The target is a pyridoxamine 5'-phosphate oxidase N-terminal domain-containing protein from Candidatus Schekmanbacteria.

Target sequence: MARIAVARPSDRLKNALEKVGIKLKENLTPESVEKAISDFIVENNVLHLATSRNNIPRCTPLEYKHKGGLNLYVFSEGGAKIAFMRENPNVAVSIASPYEPKKNFFGARGLQIWGKAKIYARFKEKDEFKATVKELGIDETRFPPEINFKIIVIEPEKIKYRDTRNGYRGVTWFKD

Starting minibinder: GIDEIYGFNLAIMAAEPDTAYKLIAAMMDAYKDTPDKDFVEKNAEVFEAMLADKPENVIIYTDKKGEVREVRV

Backbone model:
């Protein structure tokens, strides 16, 4: 069962934020936070994926797909990141929207995600690959038949969500 | 200048509470005598409240009956 951690501000901070037009959400639930995170995922299309192997990090900007949940899906032709994730499935992800801090100091919006990566290679994890493509609503017959595409499935375990202007501050989601 | 100070926003928003406190204090000190006083004056009460804040930390979950529960930490 999912849970959230919330750092509730004192009345002083809450009132000060309201004077600059920020009203924090007061009745947060795991479900309401999941929906807000999912809506933010829908509003964006690029994530930054952090992987590591032997204490060597990689950070890769990638376009992603999603389907109504918190999982993120990335199609890849290969590369070192695939081998990294097969050896070490622990990943981090950031997604952030641009903003203008001089005009809107509290306008930063973003996710910090910790989770696991699963790799479904078209020619190896055949059943998983096909099921995932179907779930995403993608016609597999459009893929060139000779290319061993990989799906990176990012399954979040922890998400820090920042969207102060929309009422989300000090909010962390946990899978369990 | 003031442009160098604006870079603190993301660091403050991402930092752990104790680190955020130190970053806010540094930002308030750097801004206090700058030509762009409107930025400092507009947000000063928020920055001071953040420095003083002692948040109530809670865990919120939905139990097996579907009821939302809260535990203070």
């Amino acid at each position: 069962m999912a849970r959230i951690a919330v750092a509730r501000p004192s009345d002083r901070l809450k009132n000060a934020l309201e004077k600059v037009g920020i009203k924090l959400k007061e009745n947060l639930t795991p479900e309401s936070v999941e929906k807000a995170i999912s809506d933010f995922i829908v509003e964006n299309n690029v994530l930054h994926l952090a992987t590591s192997r032997n204490n060597i990090p990689r950070c890769t900007p990638l376009e992603y797909k999603h389907k109504g949940g918190l999982n993120l899906y990335v199609f890849s032709e290969g590369g070192a990141k695939i081998a990294f994730m097969r050896e070490n499935p622990n990943v981090a992800v950031s997604i952030a929207s641009p903003y203008e801090p001089k005009k809107n100091f509290f306008g930063a919006r973003g996710l910090q995600i910790w989770g696991k990566a699963k790799i479904y290679a078209r020619f190896k994890e055949k059943d998983e690959f096909k099921a995932t493509v179907k779930e995403l609503g993608i016609d597999e017959t459009r893929f060139p038949p000779e290319i061993n595409f990989k799906i990176i499935v990012i399954e979040p375990e922890k998400i820090k969500y920042r969207d102060t202007r929309n009422g989300y501050r000090g909010v962390t989601w946990f899978k369990d | 200048g003031i442009d160098e100070i604006y870079g603190f926003n993301l660091a403050i928003m991402a930092a752990e509470p104790d680190t955020a406190y130190k970053l806010i204090a540094a930002m308030m000190d750097a801004y206090k005598d700058t030509p762009d006083k409107d930025f400092v004056e507009k947000n000063a009460e928020v920055f001071e409240a953040m420095l003083a804040d002692k948040p109530e930390n809670v865990i919120i979950y939905t139990d097996k009956k579907g009821e939302v529960r809260e535990v203070r930490v």

All structures and binding outcomes here are computed predictions, not laboratory measurements.

## Step 1: V58E+E70W

Problem: Binder V58 pairs its backbone with target V6 and rests against target R8, which forms a salt bridge with binder E70. Is V58E+E70W predicted to mature affinity?

Solution: No, predicted affinity erodes, so the starting design remains the baseline. E58 keeps the pairing and takes over the bridge, while W70 finds no lasting partner. Relocating the charge may not repay the lost packing.

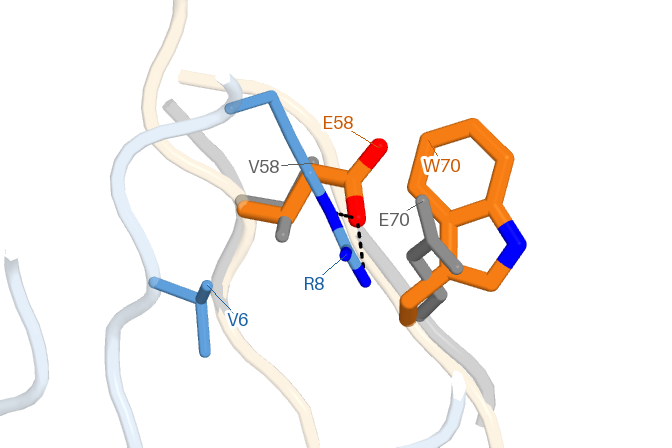
V58E+E70W beside target V6 and R8, with old side chains gray, new ones orange and target residues blue. In every panel, a dashed line is a polar contact in that particular model; the discussion ignores those that don't recur across predictions.

## Step 2: D3E+N9S

Problem: Binder D3 grazes target K102, and binder N9 hydrogen-bonds to target Y99 and the F105 backbone. Does D3E+N9S gain or lose predicted affinity?

Solution: Neither; it is about unchanged, and the baseline stays. The longer E3 forms a salt bridge with K102, while S9 loses the bond to F105. These effects may cancel, or both be small.

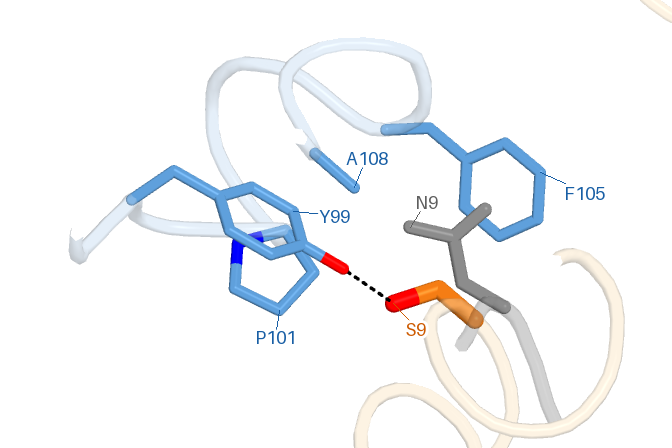
N9S near target Y99 and F105.

## Step 3: A52K+D53N

Problem: Binder A52 brushes target R12, while loop residue D53 hydrogen-bonds to target S10 and touches L13. How does A52K+D53N affect the modelled bound state?

Solution: The modelled state is essentially unaltered, and neither change is kept. N53 preserves the contacts, suggesting that hydrogen bonding matters more than charge there. K52 puts a like charge near R12.

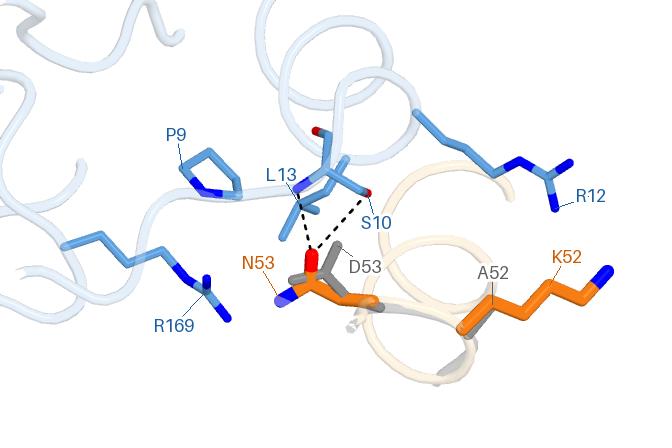
A52K+D53N with target S10, R12 and L13.

## Step 4: E45S+E70F

Problem: Binder E45, in the third helix, lies against target A16 and bridges to K19; binder E70 bridges to target R8. Could you say whether E45S+E70F is expected to favor binding?

Solution: No, it is predicted to be unfavorable and is dropped. Both new residues only skim the target, so the missing acidic groups are a plausible cause.

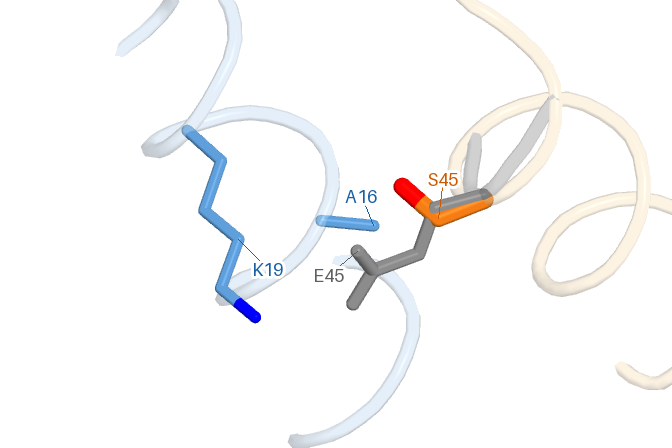
E45S beside target A16 and K19.

## Step 5: F39Y+P55M

Problem: Binder F39, in the third helix, touches target F105, and loop residue P55 touches target A7. Estimate whether F39Y+P55M improves, impairs or maintains binding.

Solution: It impairs predicted binding and is discarded. Y39 adds hydrogen bonds to the target backbone at P101 and F105, and M55 still meets A7. These contacts do not explain the loss; perhaps the loop needs proline's rigidity.

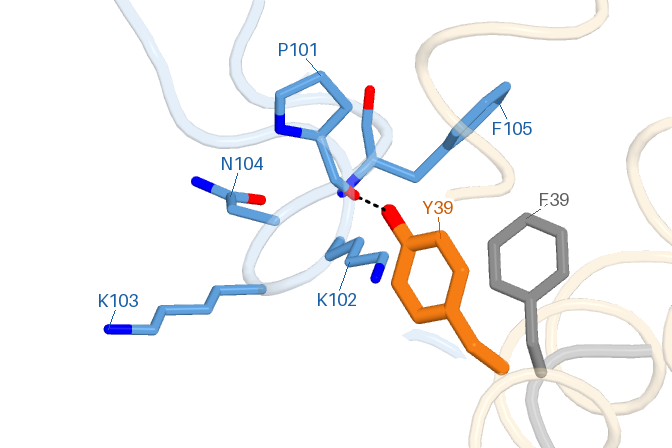
F39Y alongside target P101 through F105.

## Step 6: N9S+T62I

Problem: Binder N9 bonds to target Y99 and F105; strand residue T62 touches target M1 and hydrogen-bonds to target E31. Is N9S+T62I predicted to bind worse than the baseline?

Solution: No, they are comparable, and the baseline stands. S9 has no stable contact here, while I62 trades the E31 bond for packing against target P30. Those hydrogen bonds appear dispensable.

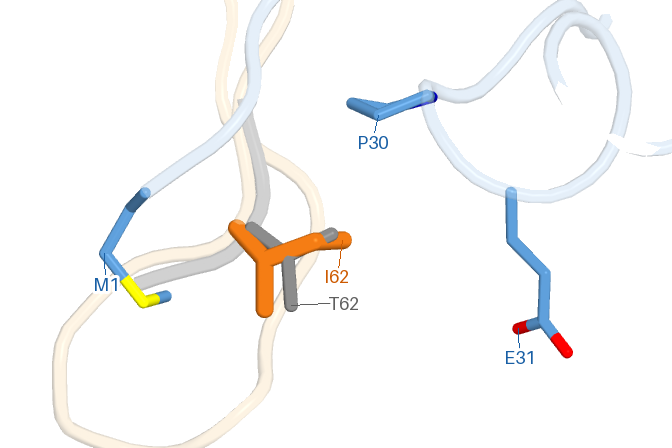
T62I among target M1, P30 and E31.

## Step 7: A49P+E70K

Problem: Binder A49, in the third helix, sits against target R12 and L13, and binder E70 pairs with target R8. Would A49P+E70K be expected to mature affinity?

Solution: No, predicted affinity erodes sharply, and the pair is rejected. The binder cannot be placed reliably, leaving no contacts to read. Proline probably disrupts the helix, and lysine may repel R8.

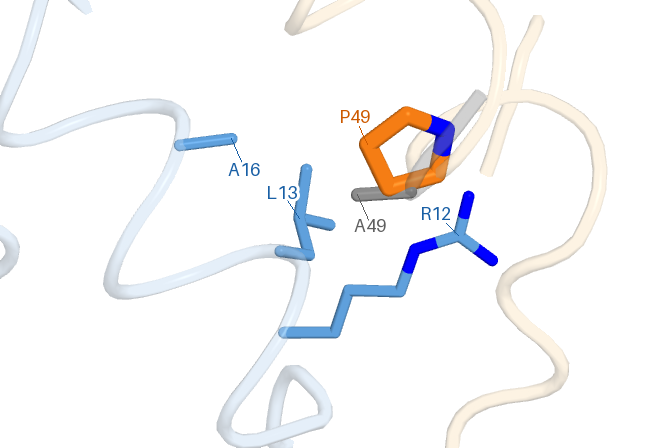
A49P with target R12, L13 and A16.

## Step 8: E45D+E56I

Problem: Binder E45 bridges to target K19, and binder E56 pairs backbones with target R8. Tell me whether E45D+E56I gains or loses predicted affinity.

Solution: Neither; it stays about level, and the baseline holds. I56 keeps the pairing, which needs no particular side chain. D45 loses the bridge, suggesting that this loss alone does not explain step 4.

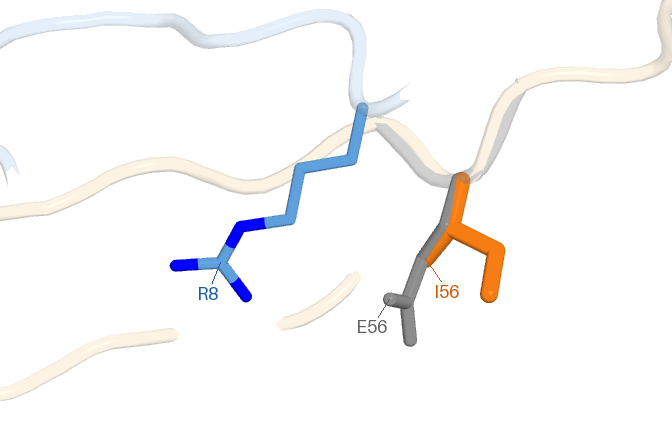
E56I next to target R8.

## Step 9: K54E+N57H

Problem: Binder loop residue K54 has no regular partner, and strand residue N57 grazes target V6 and A7. How would you characterize the impact of K54E+N57H on the bound state?

Solution: Its computed stability is much the same, so neither change carries forward. H57 settles against A7, while E54 remains free. Both positions seem peripheral.

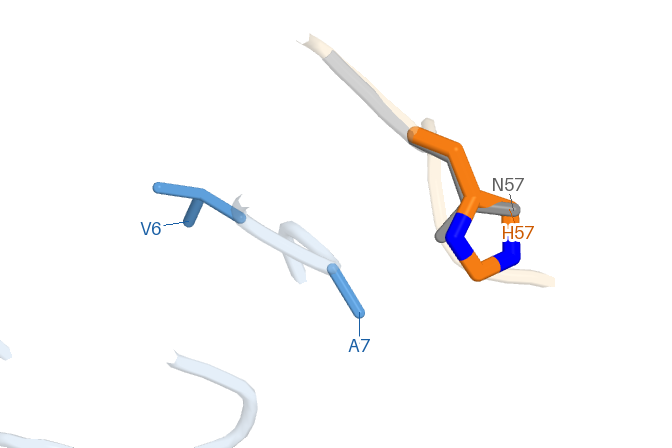
N57H beside target V6 and A7.

## Step 10: E45S+P55Q

Problem: Binder E45 contacts target A16 and K19, and binder P55 rests on target A7. Might E45S+P55Q be favorable for predicted binding?

Solution: No, the prediction is strongly unfavorable, and the pair is dropped. Both new residues make only glancing contact, and binder M50 leaves target L13. A looser loop may unsettle the neighboring helix, though S45 could share the blame.

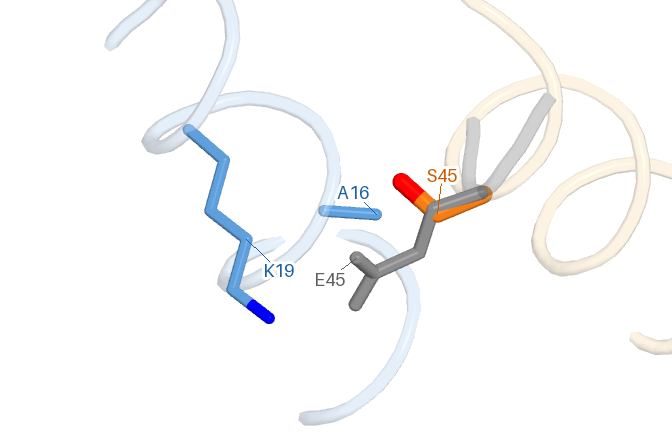
E45S with target A16 and K19.

## Step 11: A49E+Y61M

Problem: Binder A49 touches target R12 and L13, and strand residue Y61 lies against target R3. Is A49E+Y61M likely to improve, impair or maintain binding?

Solution: It is predicted to impair binding and is not kept. E49 adds a salt bridge to R12, and M61 still touches R3, so the contacts offer no clear reason. The small alanine or the aromatic ring may simply fit better.

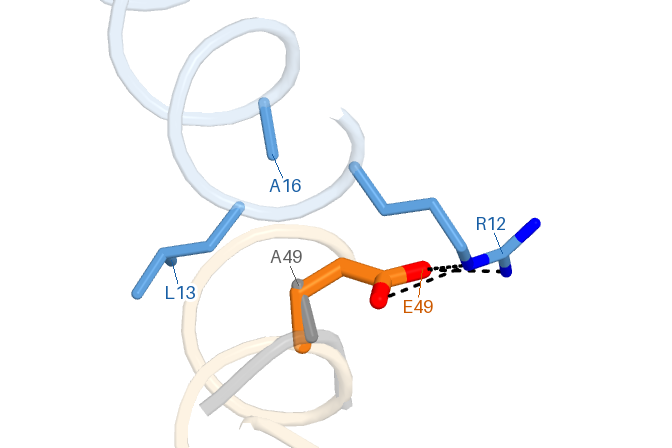
A49E near target R12, L13 and A16.

## Step 12: E56D+I59G

Problem: In the binder's first strand, E56 pairs with target R8, and I59 leans on target R3 and A5. Is E56D+I59G expected to bind worse than the baseline?

Solution: Yes, far worse in the prediction, so the baseline stays. No reliable bound arrangement emerges. Glycine removes a packing side chain, and both new residues are poor strand formers, so the pairing may fail.

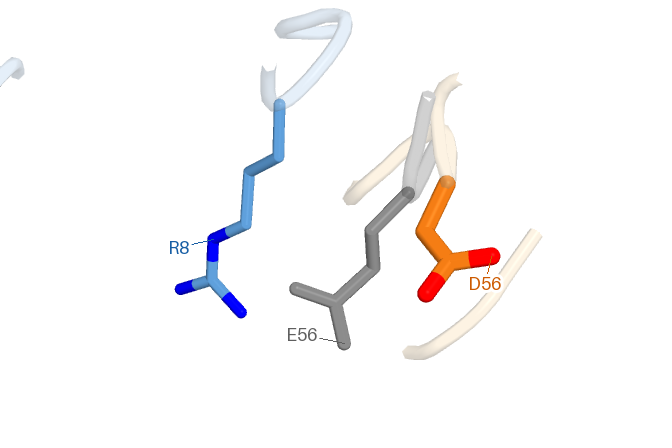
E56D beside target R8.

## Step 13: D53Y+E70G

Problem: Binder D53 hydrogen-bonds to target S10, and binder E70 bridges to target R8. Would D53Y+E70G count as affinity-maturing in the prediction?

Solution: No, computed affinity falls steeply, and the pair is discarded. The binder's placement becomes uncertain. Tyrosine may be too bulky where asparagine fits, and glycine cannot form the bridge.

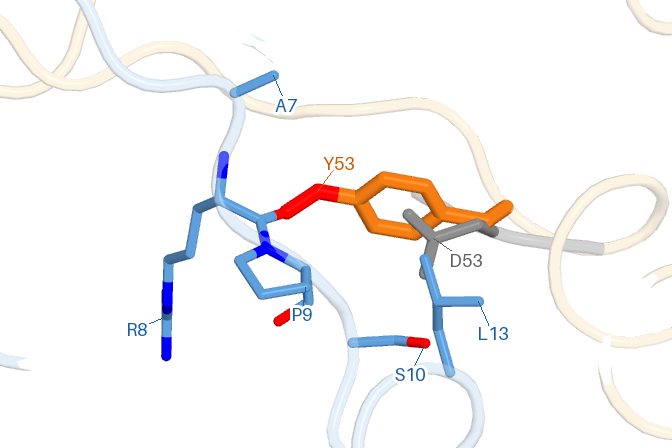
D53Y with target A7 through S10 and L13.

## Step 14: M28R+E48L

Problem: Binder M28, in the second helix, has no lasting target contact, and E48, in the third, brushes target R12. Does M28R+E48L gain or lose predicted affinity?

Solution: It gains a great deal of predicted affinity and becomes the baseline. Neither new residue adds a contact. Elsewhere, binder Y6 meets target F105 as binder F39 leaves it, and binder E45 bridges to R12 while leaving target A16. The helices may settle differently, but neither change can be credited alone.

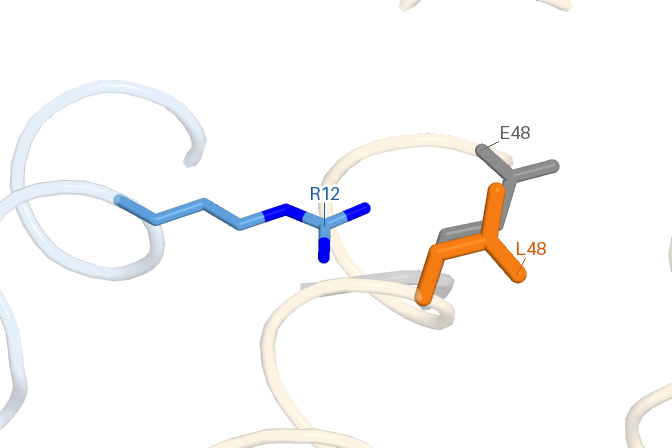
E48L near target R12.

## Step 15: N9F+Y31F

Problem: In this baseline, binder N9 in the first helix touches target F105, while binder Y31 in the second has no consistent partner. What does N9F+Y31F do to the bound state?

Solution: The modelled bound state is stabilized, and both changes are kept. F9 still meets F105, and F31 stays unengaged. An aromatic ring may suit F105 better than a small polar group, though F31 could help the binder's own packing.

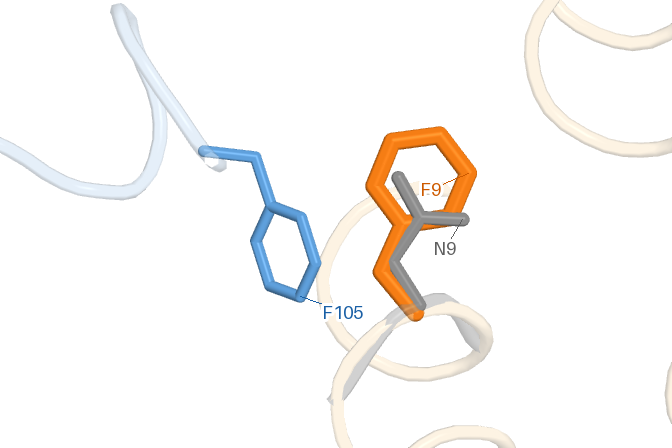
N9F beside target F105.

## What the predictions favor

The best design carries M28R+E48L+N9F+Y31F and is predicted to bind far better than the start.

Final sequence: GIDEIYGFFLAIMAAEPDTAYKLIAAMRDAFKDTPDKDFVEKNAEVFLAMLADKPENVIIYTDKKGEVREVRV

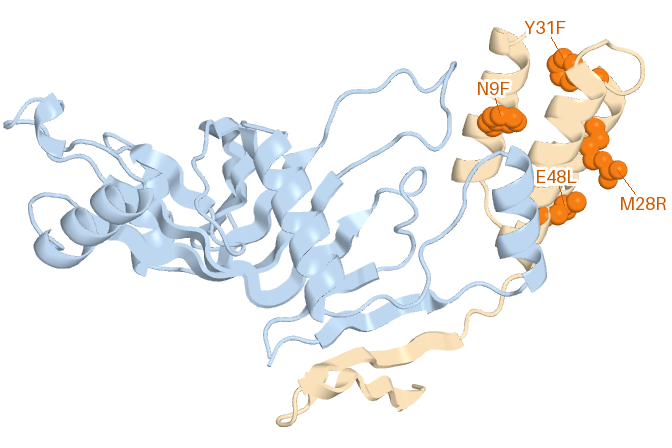
The final complex, with the target pale blue, the binder pale orange and the side chains of M28R+E48L+N9F+Y31F as orange spheres.

The predictions favor a binder strand whose residues 56, 58 and 60 pair backbones with target R8, V6 and I4, supported by strand-friendly V58, I59 and Y61. Nonpolar binder V46, F47, A49 and M50 cover the target patch around L13 and F106, while aromatic binder Y6 and F9 meet target F105.

They also favor a compact hydrogen-bonding residue at binder position 53, proline at 55, and acidic residues at 45 and 70, near target R12 and R8. R28 and L48 are worth keeping together despite little direct contact.

Since every change comes paired, individual warnings remain inferences: avoid proline or glutamate at binder position 49, glycine at 59, a bulky ring at 53, serine at 45, and replacing P55 or E70. Extra hydrogen bonds or salt bridges do not guarantee better predicted binding.